# Nanobody substitutions at the surface of YPDSF_2941

The target was the UPF0231 protein YPDSF_2941 from Yersinia pestis.

Target sequence: MDYEFLRDLTGQVLVKFSMGHEVIGHWLNEEIKGDLVKLDHIETAADGVRGSERQWQLPGHEYTLWLDGEEVMVRANQLDLDGDEMEEGMNYYDEESLCLCGLEDFLLVLKGYRAFITQ

Starting nanobody, numbered sequentially along the chain: EVQLQASGGGLVQPGGSLRLSCAASGITSSVRFMSWYRQAPGKQREVVATIWSSGNTNYQDSVEGRFTISRDMAKNTVYLQMNSLKPEDTAVYFCNALTRRGEVYDYWGQGTQVTVSS

Predicted complex (target, then binder):
Amino acid sequence: MDYEFLRDLTGQVLVKFSMGHEVIGHWLNEEIKGDLVKLDHIETAADGVRGSERQWQLPGHEYTLWLDGEEVMVRANQLDLDGDEMEEGMNYYDEESLCLCGLEDFLLVLKGYRAFITQ
Amino acid sequence: EVQLQASGGGLVQPGGSLRLSCAASGITSSVRFMSWYRQAPGKQREVVATIWSSGNTNYQDSVEGRFTISRDMAKNTVYLQMNSLKPEDTAVYFCNALTRRGEVYDYWGQGTQVTVSS
Repeated sequence: MDYEFLRDLTGQVLVKFSMGHEVIGHWLNEEIKGDLVKLDHIETAADGVRGSERQWQLPGHEYTLWLDGEEVMVRANQLDLDGDEMEEGMNYYDEESLCLCGLEDFLLVLKGYRAFITQ
Repeated sequence: EVQLQASGGGLVQPGGSLRLSCAASGITSSVRFMSWYRQAPGKQREVVATIWSSGNTNYQDSVEGRFTISRDMAKNTVYLQMNSLKPEDTAVYFCNALTRRGEVYDYWGQGTQVTVSS
């Protein structure tokens, strides 16, 4: 998985992927905000689930992180529906509200983020 | 038709208990986890508790030790036992089920009001 870190005009971090992972950048900006201690906690939790049947969750204000030994999901907490629900009520998935990736790919992104913000 | 029916809310005094239920029907894909969320007036929706298909559970820090999420696999129902309730637990509580079978599908129930007041 190829990715690149940039800053937009407001100074917010953008993470560019070959597809569908803008939510990780939003999560970094809203929940992590360059907090290296929080990154350490997440990496420790990832080590704890790797090779086990454990799962871990980090609730945030805007986004929640879910991870297990195989995958990571970042999803917006806010249900962005008005009174007109989706017809089936089944699928709120889109690239701006939810992201899935492999656990090891996610950890590489965190490593790159740490390097980017500490340069 | 997929339906999540949340129930069990009500008015309770501080220190009291309530048990919420979320019965899921019509879901044909494997459920990866089910969660309870809550939203207080003027605040953003937040995740309270999650139970994974493995049986493992996760809790928000402010409710850990007081709330217990559990499930009945035969009824496809998830429960939230809420003990030692505080006024700050006042919110509309929503249940959520997430399925994964190649694609991710997300299901939400209608909320049930919990009010903790003297």

Nothing was measured experimentally; all structures and binding effects are computational predictions.

## CDR2 and the charged contacts

The first mutant, N56Y/N58R, changed two CDR2 residues. Asn56 had hydrogen-bonded to the target's Gln55 and Glu53 backbone, while Asn58 lay against target Gln57. The sequence containing both substitutions was predicted to bind far more loosely than the starting design, which remained the reference. It could not be placed reliably on the target. The larger side chains may have crowded a close polar fit, though neither could be blamed individually.

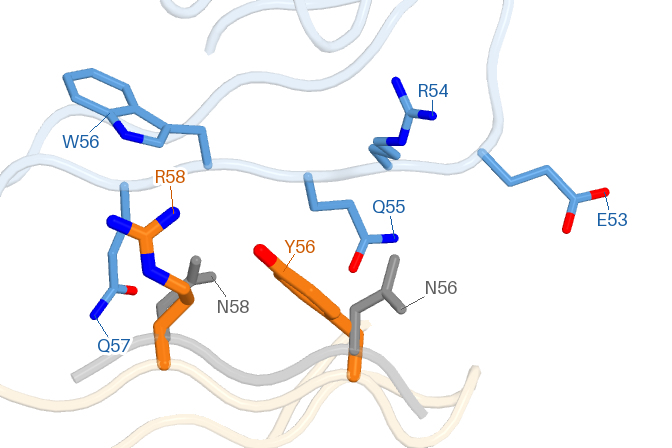
N56Y/N58R beside target Glu53, Gln55 and Gln57, with old side chains gray, new ones orange and target residues blue. These views use one predicted model apiece and draw its polar contacts as dashes; the text follows the consensus of the predictions, so the two can differ.

R32H/D106P replaced CDR1's Arg32, which formed salt bridges with target Asp68 and Glu71, and CDR3's Asp106, which paired with target Arg75. The prediction: a much worse binder. No dependable pose emerged. Histidine is mostly neutral and proline is uncharged and restricts the backbone, so both sets of charge pairs probably suffered.

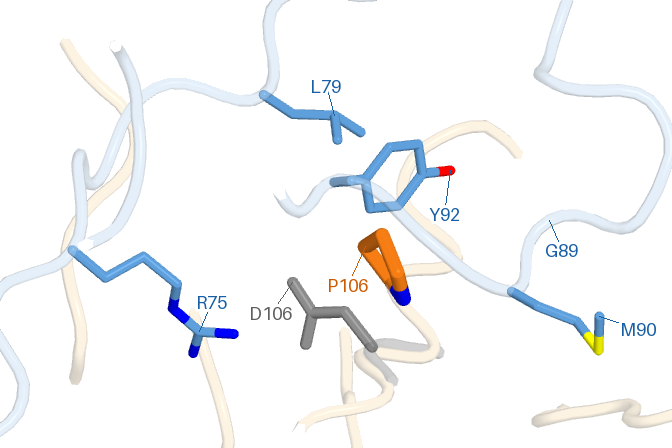
D106P laid onto the reference pose, near target Arg75, Met90 and Tyr92.

Y107W enlarged a CDR3 tyrosine that only grazed target Gly89 and Met90. Modelled binding was on par with the reference, and the substitution was not kept. Tryptophan lay more fully against both residues, and binder Val104 gained contact with target Leu98, but this extra packing apparently counted for little.

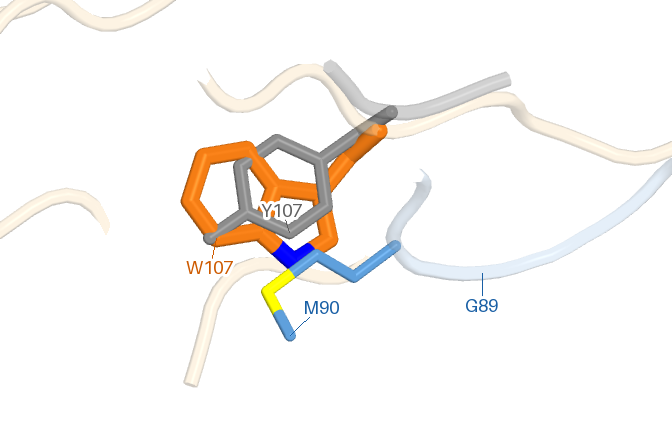
Y107W beside target Gly89 and Met90.

R32Y removed the arginine that bridged target Asp68 and Glu71. The computed effect on binding was neutral, so Arg32 stayed. Tyr32 hydrogen-bonded to Asp68, suggesting that a neutral donor could stand in for the charge pairs here.

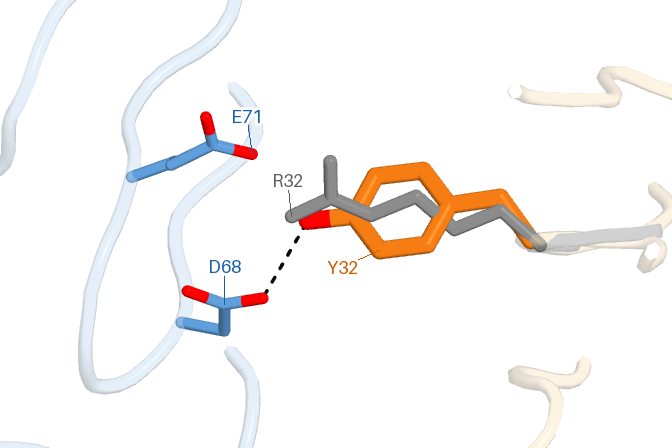
R32Y beside target Asp68 and Glu71.

F33N/D106S changed CDR1's Phe33, which rested on target Trp66 and Met73, together with the aspartate paired with target Arg75. What followed was a large predicted impairment, with no trustworthy pose. Small polar residues presumably replaced neither the hydrophobic cover nor the negative charge, but the two costs could not be separated.

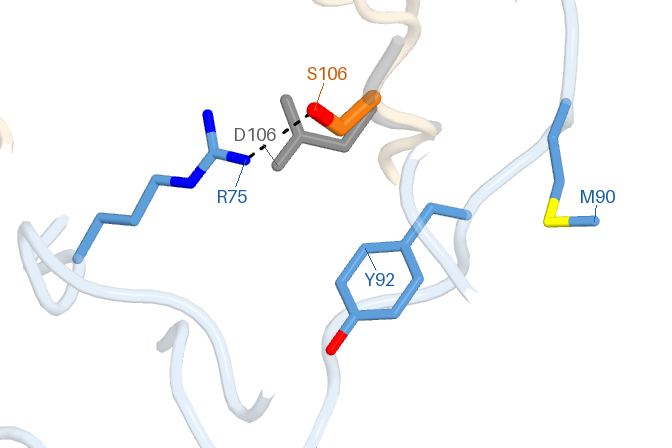
D106S near target Arg75, Met90 and Tyr92.

## The strand face and the Glu53 loop

S54N/L98I altered Ser54 in CDR2, a hydrogen-bond partner of target Gln55, and the binder's Leu98 in CDR3, which sat against target Met73. This sequence was predicted to bind more tightly and became the reference.

Asn54 reached the backbone of target Glu53, while Ile98 stayed on Met73. The framework shifted too: Tyr37 packed against target Asn77, the Arg45 backbone hydrogen-bonded to that same residue, and Trp108 moved from target Leu79 to Arg75, which lost its bond to binder Asn96. A longer polar side chain and a differently branched hydrophobic one may together have seated the nanobody better.

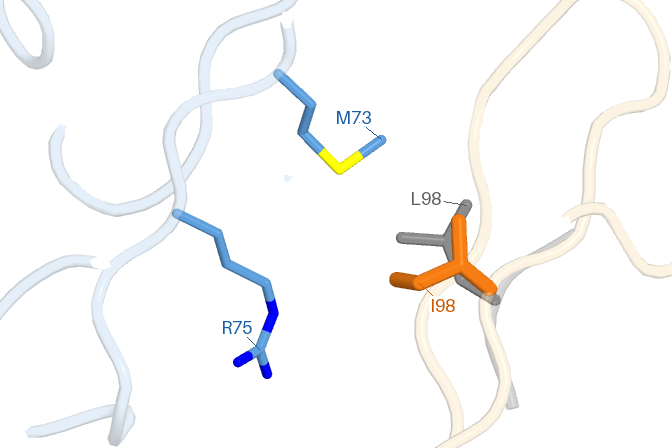
L98I beside target Met73 and Arg75.

E103D shortened a CDR3 glutamate that had no persistent contact with the target. The prediction: no change in binding, and no new reference. Asp103 found no partner either, which probably explains the indifference, although binder Trp108 regained target Leu79.

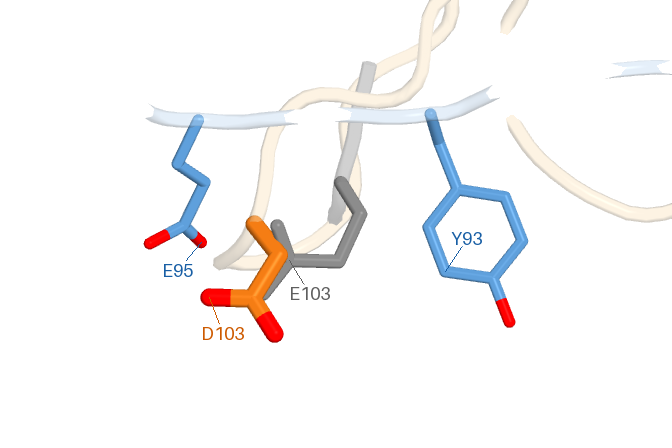
E103D with target Tyr93 and Glu95.

Y59M/D106E changed CDR2's Tyr59, which brushed target Gln57, and Asp106, which both packed and paired with target Arg75. Modelled binding was far looser than the reference, and the pose was uncertain. Since glutamate keeps the charge, the salt bridge may depend on aspartate's shorter reach. Alternatively, Tyr59 may have supported the shape of CDR2.

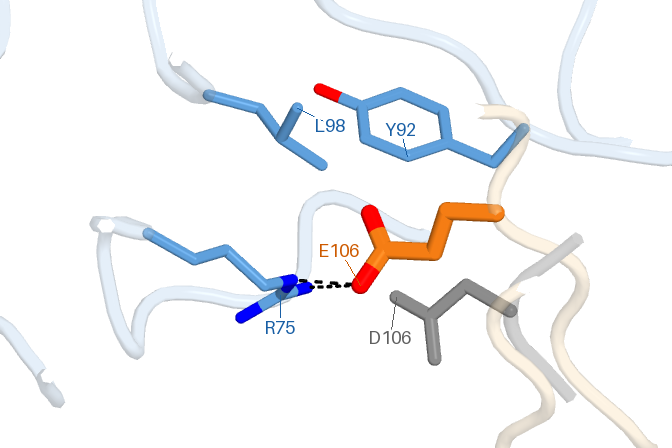
D106E near target Arg75, Tyr92 and Leu98.

S35P/I98R replaced CDR1's Ser35, in marginal contact with target Trp66, and Ile98, which lay on target Met73. The computed call on binding was unfavorable. Locally the mutant looked attractive: Pro35 met Trp66, and Arg98 paired with target Glu71 while lying along Met73 and Leu100. However, binder Tyr37 lost target Arg75 and Asn77, and the Arg45 backbone bond to Asn77 disappeared. The local gains seem to have come at the framework's expense.

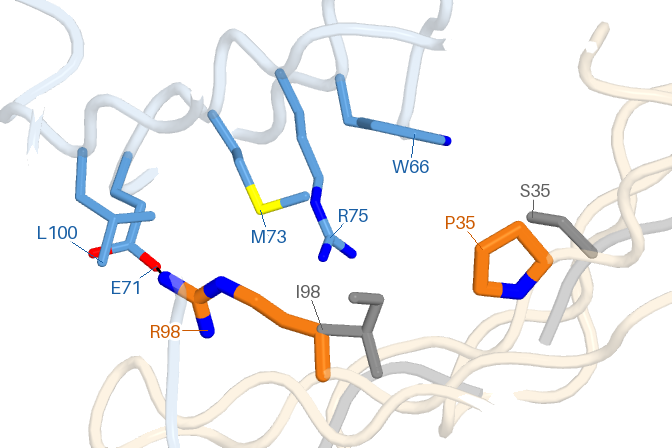
S35P/I98R among target Trp66, Glu71, Met73, Arg75 and Leu100.

F33L exchanged the ring lying on target Trp66 and Met73 for an aliphatic side chain. No net effect on predicted binding followed, and Phe33 was retained. Leu33 held only Trp66, and binder Tyr37 lost its bond to target Arg75. Meanwhile, binder Ile98, Arg100 and Trp108 picked up target Trp66, Leu100 and Leu79, respectively, which plausibly compensated.

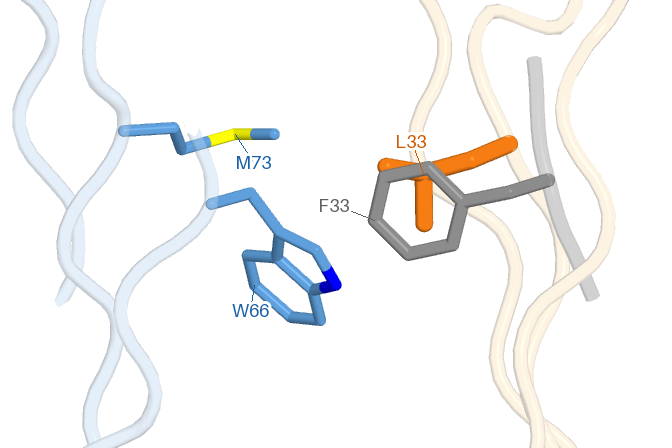
F33L beside target Trp66 and Met73.

## CDR2 hydrogen bonds and CDR3 packing

N54S/Y105L restored serine in place of the asparagine bonded to the target's Glu53 backbone, and changed CDR3's Tyr105, which had no stable contact in the reference. The resulting sequence was predicted to bind more loosely. Ser54 returned to target Gln55, Leu105 engaged nothing, and binder Arg45 lost its backbone bond to target Asn77. The contacts pointed toward position 54, although an indirect role for Tyr105 remained possible.

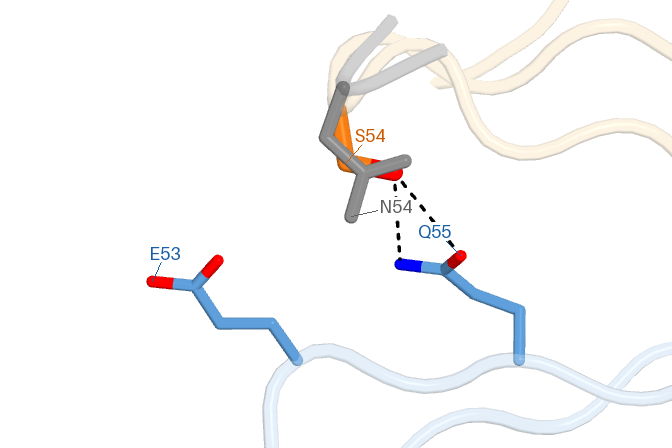
N54S beside target Glu53 and Gln55.

N56T replaced the CDR2 amide that bonded to both the Glu53 backbone and Gln55 of the target. The prediction: a worse binder. Thr56 made neither bond and merely skimmed target Gln57. Farther away, binder Tyr37 lost target Arg75 and Asn77, and the Arg45 backbone bond went too. Threonine is polar, but it probably lacked the reach and geometry to serve both partners, and new packing elsewhere did not make up the difference.

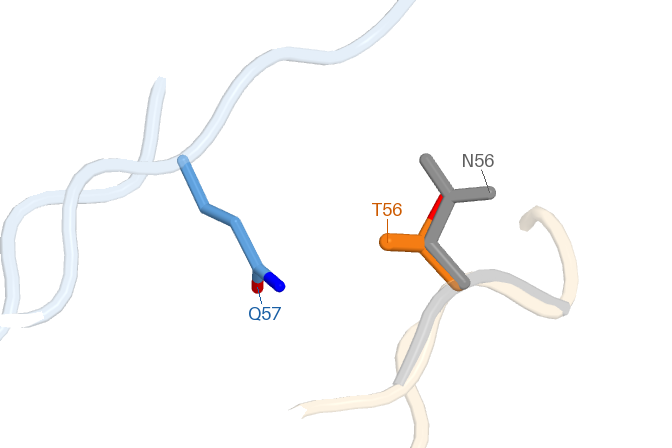
N56T near target Gln57, with the old binder laid onto the new pose.

N54S/I98V shortened both the asparagine on the target's Glu53 backbone and the isoleucine on its Met73. Binding was expected to be looser than the reference. Ser54 again took target Gln55, while Val98 left Met73 and only brushed target Arg75. The framework slipped back toward its starting contacts and let go of target Asn77, suggesting that the shorter pair could not sustain the newer seating.

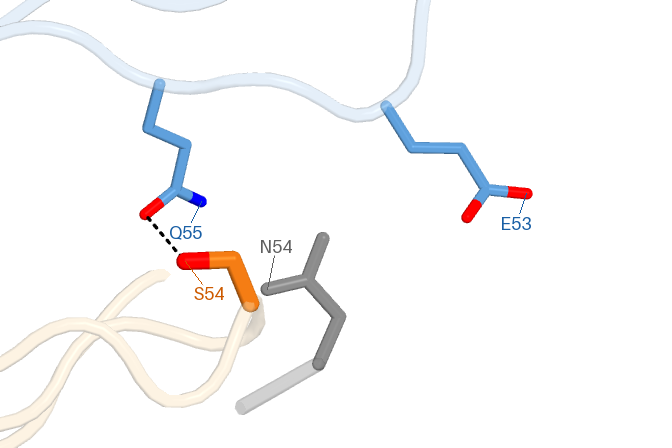
N54S, from N54S/I98V, with target Glu53 and Gln55.

F33I/V104I changed Phe33, on target Trp66 and Met73, and CDR3's Val104, on target Leu98 and Leu100. The computed verdict on binding was strongly unfavorable, with no reliable complex to inspect. Leucine had been tolerated at 33, so losing aromaticity was an unlikely explanation by itself. Branching close to the backbone there, or extra bulk at 104, may have spoiled the fit.

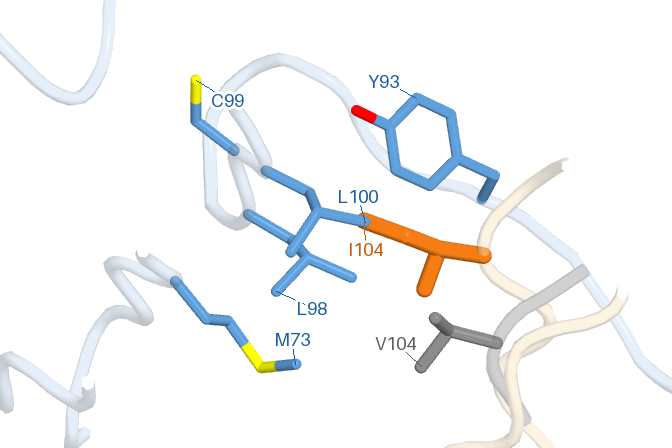
V104I near target Met73, Tyr93, Leu98 and Leu100.

I98V on its own trimmed one carbon from the side chain on target Met73. What followed was a predicted impairment. Val98 still touched Met73, but binder Arg45 lost its backbone bond to target Asn77. New hydrogen bonds from binder Gln44 and Asn96 to target His61 and Arg75, respectively, did not compensate. Isoleucine thus outperformed valine even with Asn54 present, perhaps because its volume helped position the framework.

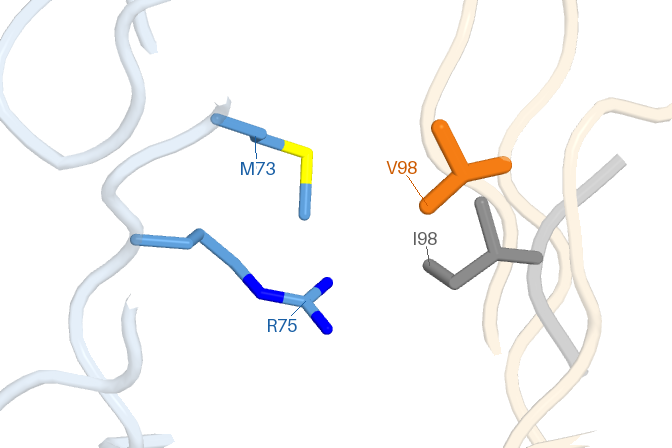
I98V beside target Met73 and Arg75.

T50L put a hydrophobic residue where CDR2's Thr50 had hydrogen-bonded to target Gln57. The sequence containing it was predicted to bind less tightly. Leu50 settled on target Trp66, while binder Tyr37 lost both Trp66 and Asn77, and the Arg45 backbone bond broke. Leucine probably paid twice, giving up a polar contact and displacing a neighbor.

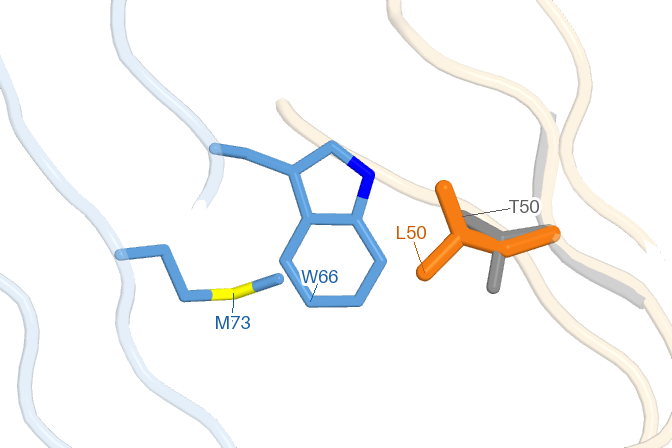
T50L near target Trp66 and Met73, with the old binder laid onto the new pose.

## In and around CDR1 and CDR3

T28L/T99L replaced a threonine in CDR1 and another in CDR3, neither in lasting contact with the target. The prediction: a better binder, which became the reference with S54N/L98I still in place. Neither leucine engaged the target, and the only new contact was binder Arg100 against target Leu100. The contacts did not really explain the gain, although a change in loop conformation is conceivable.

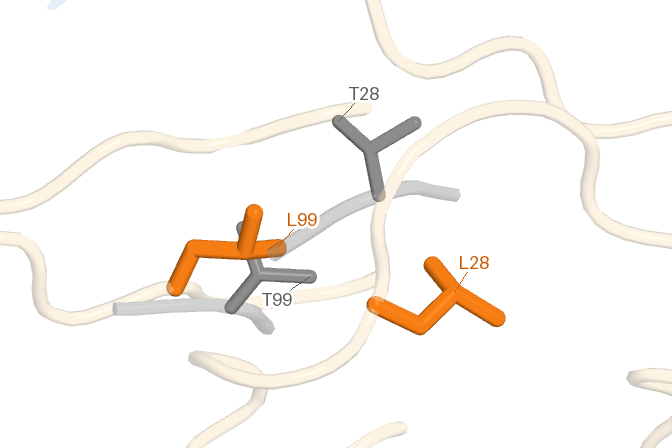
T28L/T99L, with no target residue close enough to be drawn.

N54S/I98L returned two positions to their starting identities, replacing Asn54 on the target's Glu53 backbone and Ile98 on its Met73. Modelled binding was looser than the reference. Ser54 bonded to target Gln55, and the binder's Leu98 touched target Met73 and Arg75. Despite gains elsewhere, binder Tyr37, Arg45 and Arg100 lost their packing against target Trp66, Asn77 and Leu100, respectively. The Asn54 and Ile98 pair apparently still helped seat the binder in this background.

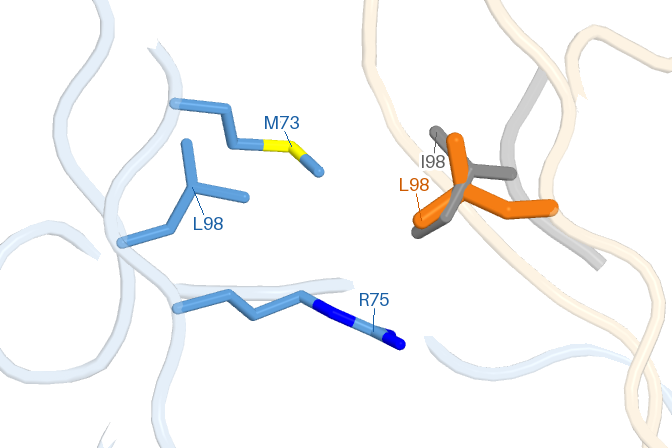
I98L beside the target's Met73, Arg75 and Leu98.

R32K exchanged the arginine bridging target Asp68 and Glu71 for lysine. The computed effect on binding was favorable, and the substitution was kept. Lys32 made the same salt bridges and no other contact changed, so the contacts offered no explanation. Its compact charged tip may simply have fitted better between the two carboxylates.

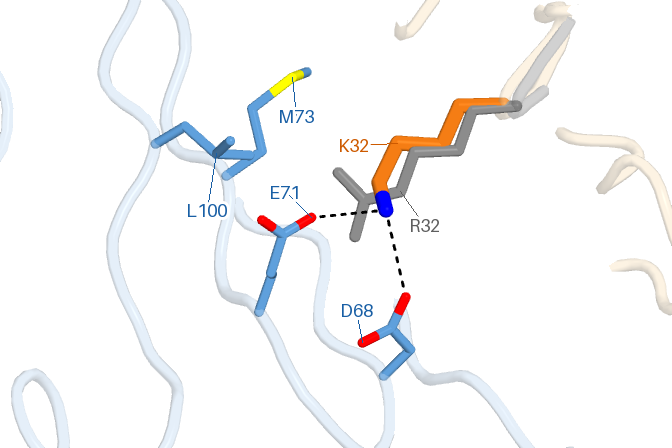
R32K near target Asp68, Glu71, Met73 and Leu100.

## The interface as a whole

The best design carried T28L/R32K/S54N/L98I/T99L. It was predicted to bind far better than the starting nanobody, with moderate confidence in the modelled interface.

Final sequence: EVQLQASGGGLVQPGGSLRLSCAASGILSSVKFMSWYRQAPGKQREVVATIWSNGNTNYQDSVEGRFTISRDMAKNTVYLQMNSLKPEDTAVYFCNAILRRGEVYDYWGQGTQVTVSS

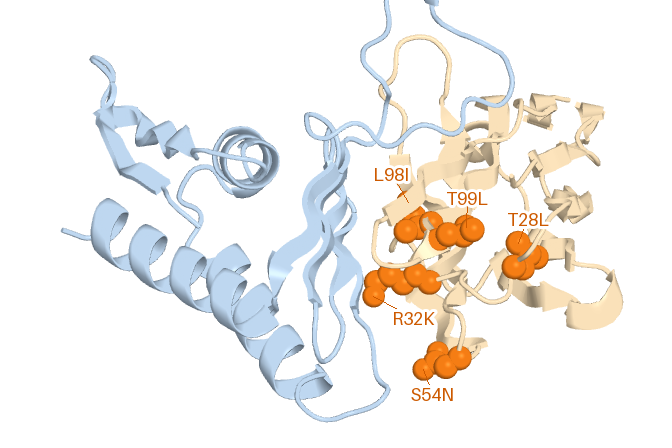
The final complex, with the target pale blue, the binder pale orange and side chains that differ from the start as orange spheres.

The predictions favor a closely fitted hydrophobic center over target Trp66 and Met73, supplied by binder Phe33, Tyr37, Trp52 and Ile98, with Val104 alongside on target Tyr93, Leu98 and Leu100. Shape appeared to matter: leucine served at 33, whereas valine fell short at 98. Away from direct contact, leucines at binder positions 28 and 99 were favored as a pair.

Against target Glu53, Gln55 and Gln57, the predictions favor modest polar side chains in CDR2: threonine at 50 and asparagine at 54, 56 and probably 58. Single substitutions supported only Thr50 and Asn56 directly. The target's acidic Asp68 and Glu71 were best met by Lys32, with Arg100 also reaching Glu71, and its Arg75 paired with binder Asp106. Every mutant that replaced Asp106 fared far worse, although each carried a second substitution.

The predictions argue against trading CDR2 hydrogen bonds for bulk and, less certainly, against altering Asp106 or putting asparagine or isoleucine at 33. They also disfavor changes that pull binder Tyr37 and Arg45 away from target Asn77. Every weaker mutant with an interpretable pose lost some contact there, often while gaining plausible contacts elsewhere.